Nanobody variants against phosphoheptose isomerase

The starting design is a 117-residue nanobody (VHH) that sits across helices, loops and strands of phosphoheptose isomerase. All structures and effects on binding described here come from a structure prediction model, not from experiment.

Target sequence: MKYVVDIDGTICFPGEGDAVYTHARPREDRIRRINQLYIEGNEVIYLTSRGMGRYNNDRQKAHDEFYEFTKKQLCEWGCMFDALYLGKPSGDIYIDDKGVSDHEFFN

Starting nanobody: QLQLVESGGGLVQAGGSLRLSCTASGSVDSMGWFRQGPGKEREFVASINVGLGNTYYVDSVKGRFTISRDNAKNTLYLQMNSLKSEDTAVYYCAAREKLGGEIVYHWGKGTRVTVSS

Backbone model:
Amino acid sequence: MKYVVDIDGTICFPGEGDAVYTHARPREDRIRRINQLYIEGNEVIYLTSRGMGRYNNDRQKAHDEFYEFTKKQLCEWGCMFDALYLGKPSGDIYIDDKGVSDHEFFN
Amino acid sequence: QLQLVESGGGLVQAGGSLRLSCTASGSVDSMGWFRQGPGKEREFVASINVGLGNTYYVDSVKGRFTISRDNAKNTLYLQMNSLKSEDTAVYYCAAREKLGGEIVYHWGKGTRVTVSS
């Protein structure tokens, strides 16, 4: 199975202000559970809106600014994954027939 | 078909070191080590993503085990230091790749590691 997983608010607690990404704190119990899906032979993709709200939804600028930082951070947290994508549109609510809330999935 | 050949297992005293090797017959997306101790289920030990270069370890081996790869030889290594009796297991090389939209694991035959007190 293929899992597309959000980062901020889902597998970490974001920091505040200018430190929203640099001071994000990993949710180790959730990361461990996603890693178990990876180990069991499921494809794991992280998809994030990092940089999209700040840079007027410029996908390339968000990627250029935050991709390498985000990749290193996921690796430091011990996340297992097959791909990382930036460029998720920033929004308040995501409506999808395949969507599940983090609270529903992890609880 | 992809073939994985492990070597380097053996008998070693607690506190000792051992290096496992695994040679793959072709390219894969990631490689890793699993182990199965006496009376236990097979468990994950460590992995390396070939393209991304990053590594992951189960908590019980962090700081003691190091996974690495020689890309030119298609060879995976596991350096095991400060070995403990609970590290006694058959160690399996695993290769992980995406085939036809699915994740597929390939397994070696395993190499036995015995850590004596």
């Amino acid at each position: 199975m293929k899992y597309v997983v959000d980062i901020d608010g889902t597998i970490c607690f974001p920091g505040e202000g200018d430190a929203v990404y640099t001071h994000a704190r990993p949710r180790e119990d959730r990361i461990r559970r996603i890693n178990q899906l990876y180990i069991e032979g499921n494809e794991v993709i992280y998809l994030t809106s990092r940089g999209m709200g700040r840079y007027n939804n410029d996908r390339q600028k968000a990627h250029d600014e935050f991709y390498e930082f985000t990749k290193k951070q996921l690796c430091e947290w011990g996340c297992m994954f097959d791909a990382l994508y930036l460029g998720k549109p920033s929004g308040d609510i995501y409506i999808d027939d395949k969507g599940v809330s983090d609270h529903e999935f992890f609880n | 078909q992809l073939q994985l050949v492990e070597s380097g297992g053996g008998l070693v005293q607690a506190g000792g070191s051992l290096r496992l090797s695994c040679t793959a017959s072709g390219s894969v997306d990631s490689m890793g080590w699993f182990r199965q101790g006496p009376g236990k289920e097979r468990e994950f030990v460590a992995s390396i993503n070939v393209g991304l270069g990053n590594t992951y370890y189960v908590d019980s081996v962090k700081g003691r085990f190091t996974i690495s790869r020689d890309n030119a030889k298609n060879t995976l290594y596991l350096q095991m230091n400060s070995l403990k009796s609970e590290d006694t297991a058959v160690y399996y090389c695993a290769a992980r790749e995406k085939l036809g939209g699915e994740i597929v694991y390939h397994w070696g035959k395993g190499t036995r590691v015995t850590v004596s007190s």

Numbering is sequential along each chain and follows no antibody scheme. Binder Phe34 and Phe44 rest against Ile39 on a target helix. Binder Leu52 lies against target Lys71 and Phe81, binder Asn54 against target Cys75, and binder Tyr56 against target Met80. In the binder's CDR3 loop, Arg96 reaches target Tyr38, Asn42 and Asp82, and Lys98 forms a salt bridge with target Glu43 while lying near the like charge of target Lys2. Binder Ile103 covers target Gly41 and Glu43, and binder Tyr105 meets target Ile39 and Gly41. All mutations are in the binder.

The first design carries Leu52Tyr, and predicted binding is essentially unchanged. Leucine contacts target Lys71 and Phe81, whereas tyrosine keeps Lys71 and exchanges Phe81 for Cys75. The larger ring seems to move the contact without adding to it. The starting design remains the best so far.

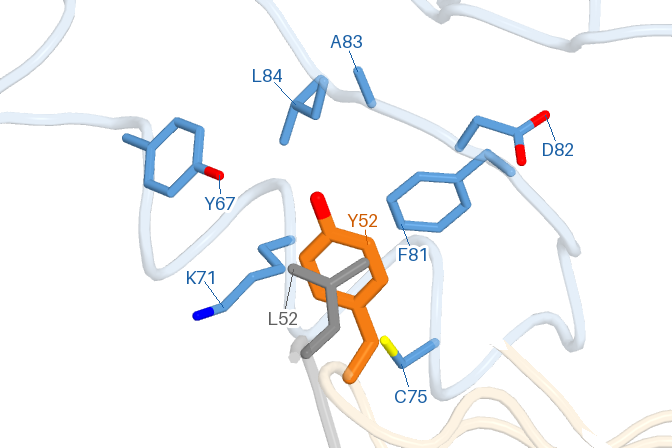
Leu52Tyr, with the old side chain in gray, the new one in orange and target residues, including Lys71, Cys75 and Phe81, in blue. Dashes in these pictures mark polar contacts in a single prediction; the description keeps to bonds found in a majority of the models.

Ser30Tyr is predicted to be severely damaging. The serine only grazes target Tyr38, and with tyrosine in its place the nanobody cannot be positioned reliably. There may be too little room for a second aromatic ring beside Tyr38, although no dependable structure is available to show this. Ser30 is kept.

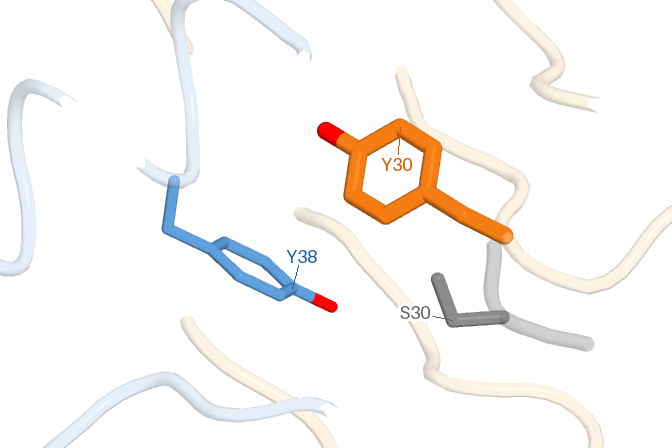
Ser30Tyr beside target Tyr38.

With Met31Gly, predicted binding is improved. Neither methionine nor glycine makes a lasting contact with the target, so the contacts do not explain the gain. Removing the side chain may let the neighboring binder loops settle differently. This becomes the best design so far, and Gly31 is carried forward.

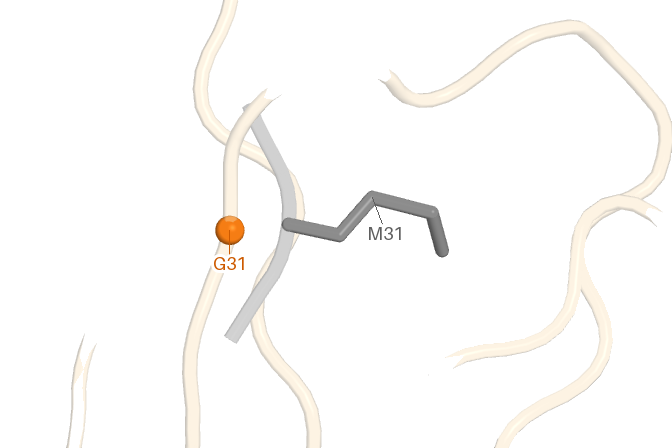
Met31Gly, with no target residue near enough to draw.

Arg96Tyr ranks far lower than the Gly31 design. Arginine lies against target Tyr38 and hydrogen bonds to it, bonds to the backbone of target Asn42, and forms a salt bridge with target Asp82. The variant has no trustworthy placement. Tyrosine offers a ring and a hydroxyl but no positive charge, and probably cannot tie these partners together. Arg96 stays.

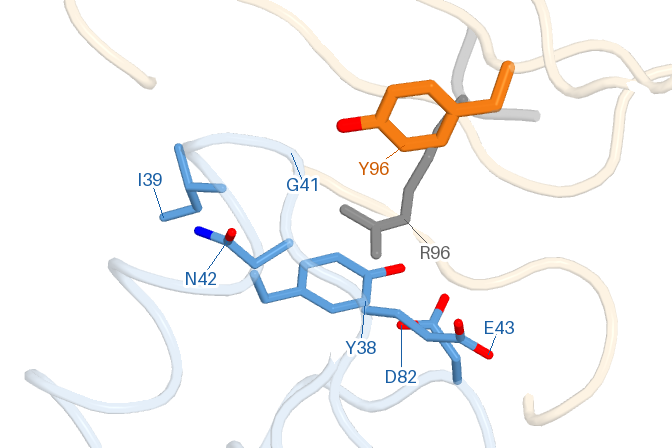
Arg96Tyr laid onto the earlier design's pose, near target Tyr38, Asn42 and Asp82.

Thr55Ile is predicted to be tolerated, with no clear gain. Threonine brushes target Gly78 and Met80, while isoleucine has no consistent partner. Nearby contacts shift: binder Phe44 gains target Met80 as binder Asn54 loses it, and binder Tyr56 trades target Asn35 and Ile39 for Gly78. These changes may roughly cancel. The mutation is not carried forward.

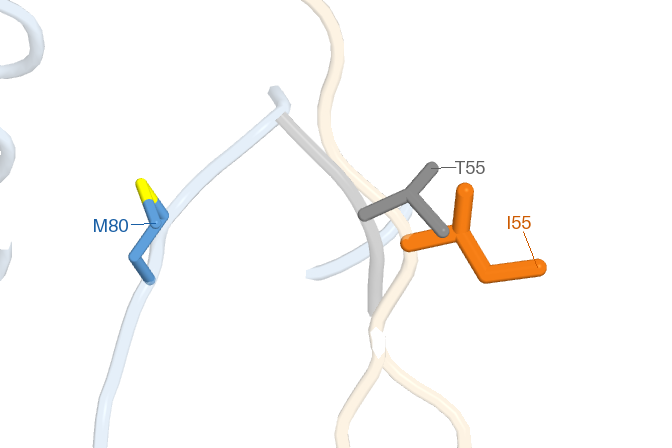
Thr55Ile beside target Met80.

Arg96Phe is computed to be strongly unfavorable. The arginine's links to target Tyr38, Asn42 and Asp82 give way to a complex whose arrangement is uncertain. Phenylalanine could in principle stack with Tyr38, but its side chain supplies neither hydrogen bonds nor charge, which suggests that nonpolar contact is not enough here. The Gly31 design remains the best so far.

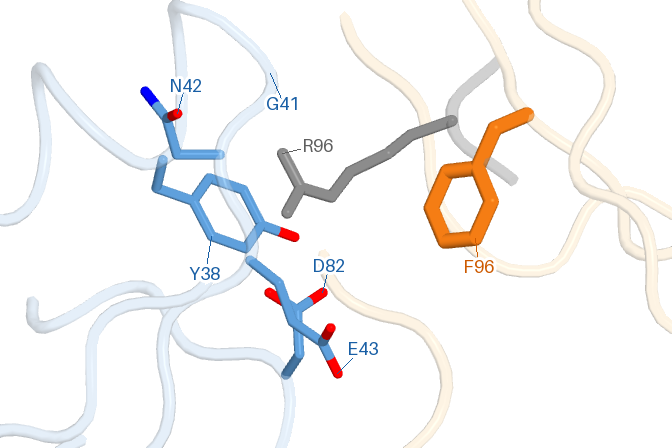
Arg96Phe superimposed on the earlier design's pose, with target Tyr38, Asn42 and Asp82.

Tyr105Met is predicted to impair binding. Tyrosine lies over target Ile39 and Gly41 and hydrogen bonds to the Ile39 backbone, whereas methionine retains only the Gly41 contact. Elsewhere, binder Asn54 loses target Met80, and binder Lys98 no longer presses against target Glu43, though it also moves clear of target Lys2. A likely cause of the drop is that methionine cannot donate a hydrogen bond to the backbone where the target helix ends. Tyr105 is retained.

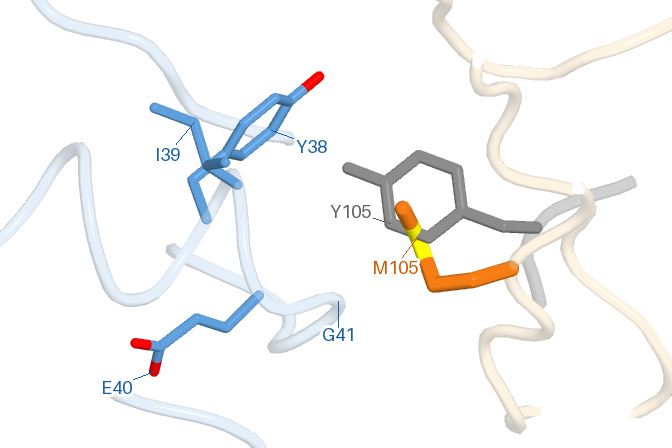
Tyr105Met with target Tyr38, Ile39, Glu40 and Gly41.

For Arg96Val, predicted binding is greatly reduced. No reliable binding arrangement emerges, so there are no new contacts to compare. Valine is short, branched and nonpolar, and presumably cannot span the distance to target Asn42 and Asp82 or replace the hydrogen bond to target Tyr38. Since a small residue fares as poorly as the aromatic ones, excess bulk is unlikely to be the whole problem. The mutation is dropped.

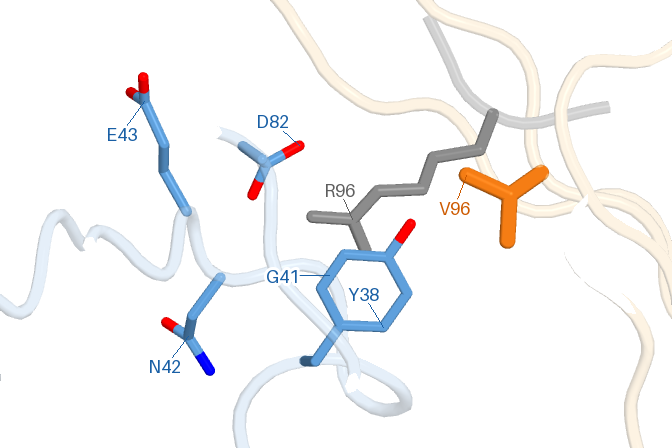
Arg96Val with target residues including Tyr38, Asn42 and Asp82.

Tyr105Arg ranks about level with the best design so far. Arginine keeps the contact with target Gly41, and shifts both the backbone hydrogen bond and the accompanying contact from target Ile39 to Glu40. Meanwhile binder Asp29 comes near the like charge of target Asp82, binder Arg96 loses its hydrogen bond to target Tyr38, and binder Lys98 fits less closely against target Glu43. Set beside methionine, this suggests that a hydrogen bond to the target backbone matters more at position 105 than an aromatic ring does. With no clear gain, tyrosine stays.

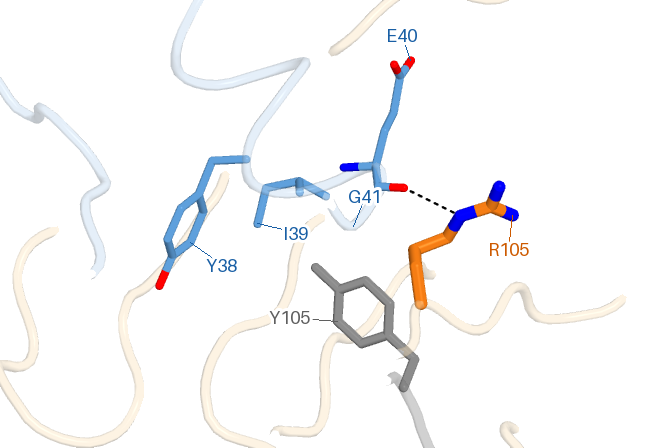
Tyr105Arg alongside the target stretch from Tyr38 to Gly41.

Arg96His is predicted to be highly damaging, and the nanobody's position on the target is again unresolved. Histidine can form hydrogen bonds, but it is shorter than arginine and mostly uncharged at neutral pH. Together with tyrosine, phenylalanine and valine, it suggests that bridging target Tyr38, Asn42 and Asp82 takes arginine's combination of reach, charge and hydrogen bond donors. Arg96 is kept.

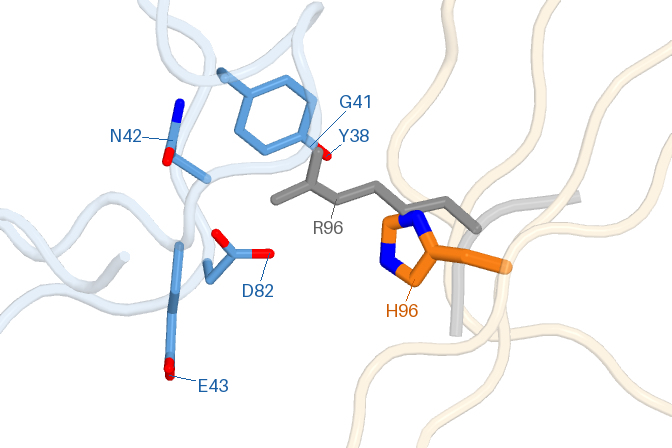
Arg96His placed on the earlier design's pose, among target Tyr38, Asn42 and Asp82.

Glu97Gln ranks lower than the best design so far. Neither side chain holds a steady contact with the target. Binder Ser30 gains contact with target Tyr38, binder Asn49 gains a hydrogen bond to the same residue, and binder Lys98 leaves the vicinity of target Lys2. These shifts look helpful and do not account for the result. The negative charge might help shape the loop between binder Arg96 and Lys98, but that is conjecture. Glu97 remains.

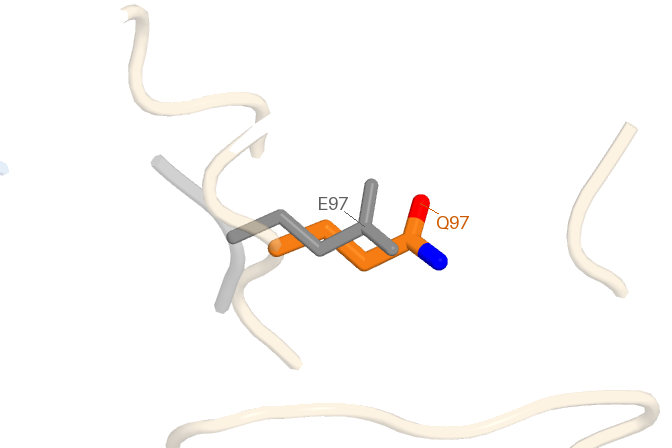
Glu97Gln, with no target residue within drawing distance.

Gly51Ser is predicted to be advantageous. Glycine has no regular contact with the target, and serine only just reaches target Lys71. So faint a contact is a thin explanation, and serine may also help by limiting the flexibility of the binder's CDR2 loop. The best design so far now carries Met31Gly + Gly51Ser.

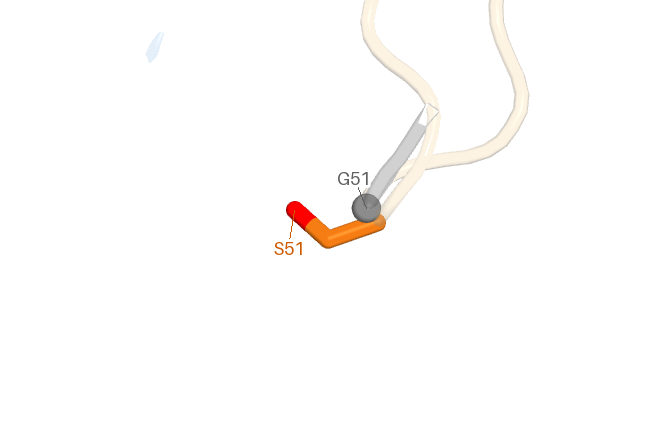
Gly51Ser, with no target residue close enough to be shown.

Tyr56Phe is computed to be unfavorable against this new reference. Both rings contact target Asn35, Ile39 and Met80, so no lost partner explains the drop. The only chemical difference is the hydroxyl, which may suit a partly polar, solvent-facing spot near Asn35, although no hydrogen bond from it to the target is seen. Tyr56 is retained.

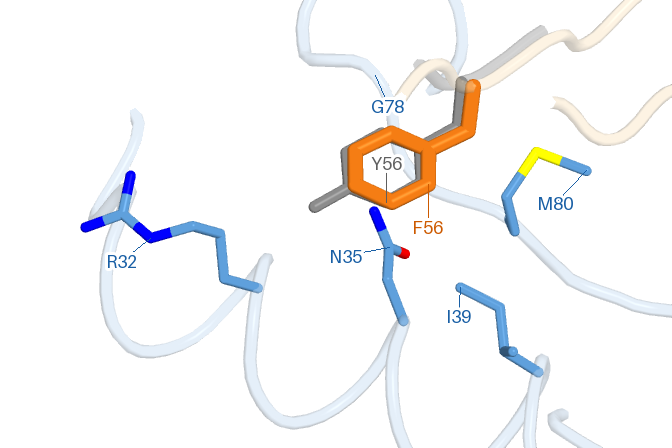
Tyr56Phe with target residues including Asn35, Ile39 and Met80.

Leu52Ile leaves predicted binding about the same. In the best design so far, leucine sits against target Phe81 and Asp82, and isoleucine meets the same residues. A salt bridge between binder Asp59 and target Arg32 disappears at no evident cost. As with the earlier tyrosine, position 52 appears to accept largely nonpolar side chains of different shapes. Leucine stays.

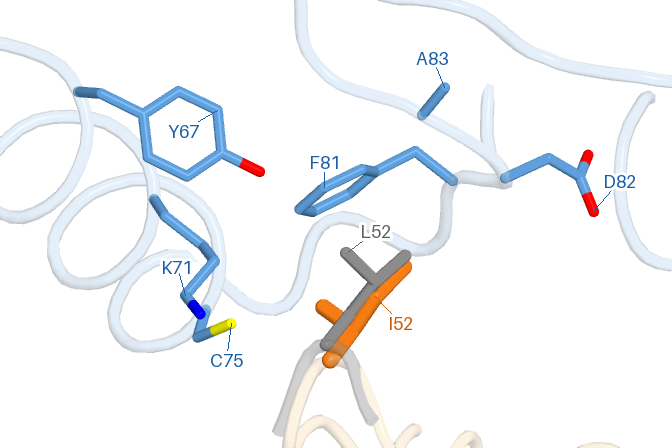
Leu52Ile near target Lys71, Cys75, Phe81 and Asp82.

Asn54Trp is predicted to improve binding. Asparagine touches target Cys75 and Met80 and hydrogen bonds to the backbone of target Cys79. Tryptophan keeps Cys75 and Met80, extends to target Tyr38 and Phe81, and bonds to the Phe81 backbone instead. The broad indole plausibly suits this patch of aromatic and sulfur-containing residues, covering more of it while still offering a hydrogen bond donor.

The rest of the interface adjusts too. Binder Phe44 gains target Met80, and binder Arg96 and Tyr105 both gain hydrogen bonds to the backbone of target Tyr38. Binder Tyr56 and Tyr105 no longer rest against target Ile39, and the salt bridge from binder Asp59 to target Arg32 is lost. Trp54 joins Gly31 and Ser51 in the best design so far.

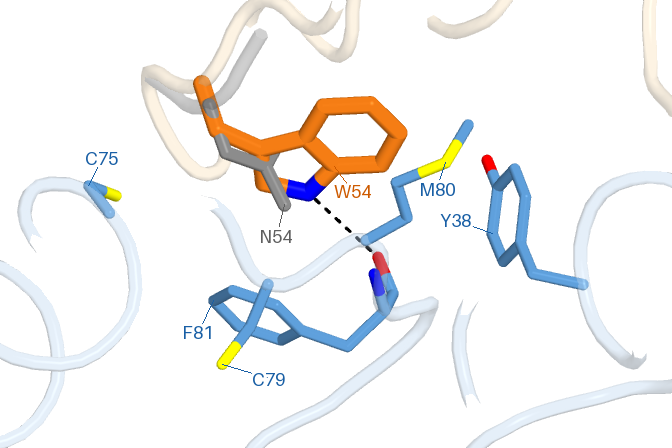
Asn54Trp with target Tyr38, Cys75, Cys79, Met80 and Phe81.

Gly53Asp is predicted to be tolerated, ranking about the same as the Trp54 design. Glycine and aspartate each make only glancing contact with target Cys75, and the added charge appears to find neither a partner nor a conflict. Gly53 is kept.

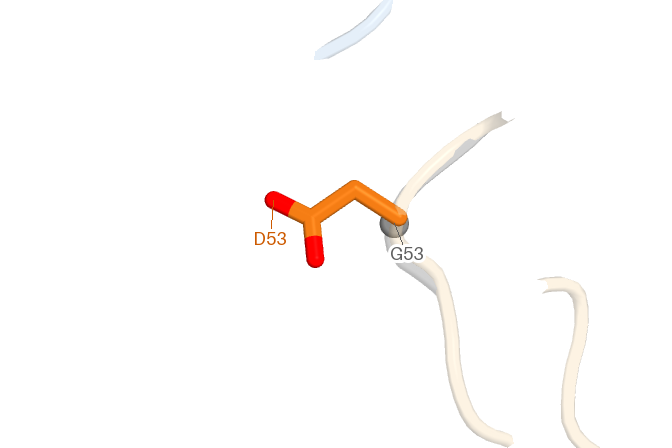
Gly53Asp, with no target residue near enough to appear.

The best design overall is Met31Gly + Gly51Ser + Asn54Trp. It ranks far higher than the start in predicted binding, and its interface is modelled with confidence. Each of its mutations raises the ranking at the step where it is added.

Final nanobody: QLQLVESGGGLVQAGGSLRLSCTASGSVDSGGWFRQGPGKEREFVASINVSLGWTYYVDSVKGRFTISRDNAKNTLYLQMNSLKSEDTAVYYCAAREKLGGEIVYHWGKGTRVTVSS

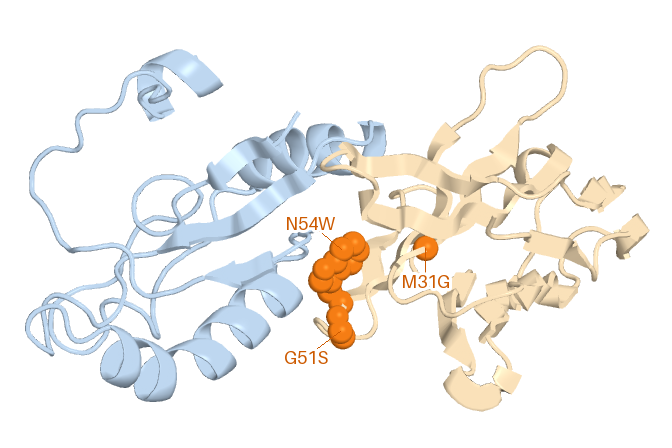
The whole final complex, with the target in pale blue, the binder in pale orange and the side chains that differ from the start as orange spheres.

The predictions favor a binder that surrounds target Tyr38 and Ile39 and engages the adjacent loop from Met80 to Asp82. Arginine at binder position 96 is the polar anchor, linking target Tyr38, Asn42 and Asp82. Position 54 does better with tryptophan, a large aromatic that covers target Tyr38, Cys75, Met80 and Phe81 and bonds to the backbone. Position 105 favors a side chain able to hydrogen bond to the target backbone, either tyrosine or arginine, and position 56 favors tyrosine over phenylalanine. Binder Phe34 and Phe44 on target Ile39, and binder Lys98 and Ile103 at target Glu43, complete the interface, although no variant tests them.

Around this core, the predictions favor glycine at binder position 31, serine at 51 and glutamate at 97, for reasons that direct contacts do not establish. They also favor a small serine at 30, which hydrogen bonds to target Tyr38 in the final design. Binder positions 52, 53 and 55 accept the substitutions tried without benefit. The changes they most strongly disfavor are tyrosine at 30 and an aromatic or short side chain in place of Arg96, with smaller penalties for methionine at 105, phenylalanine at 56 and glutamine at 97.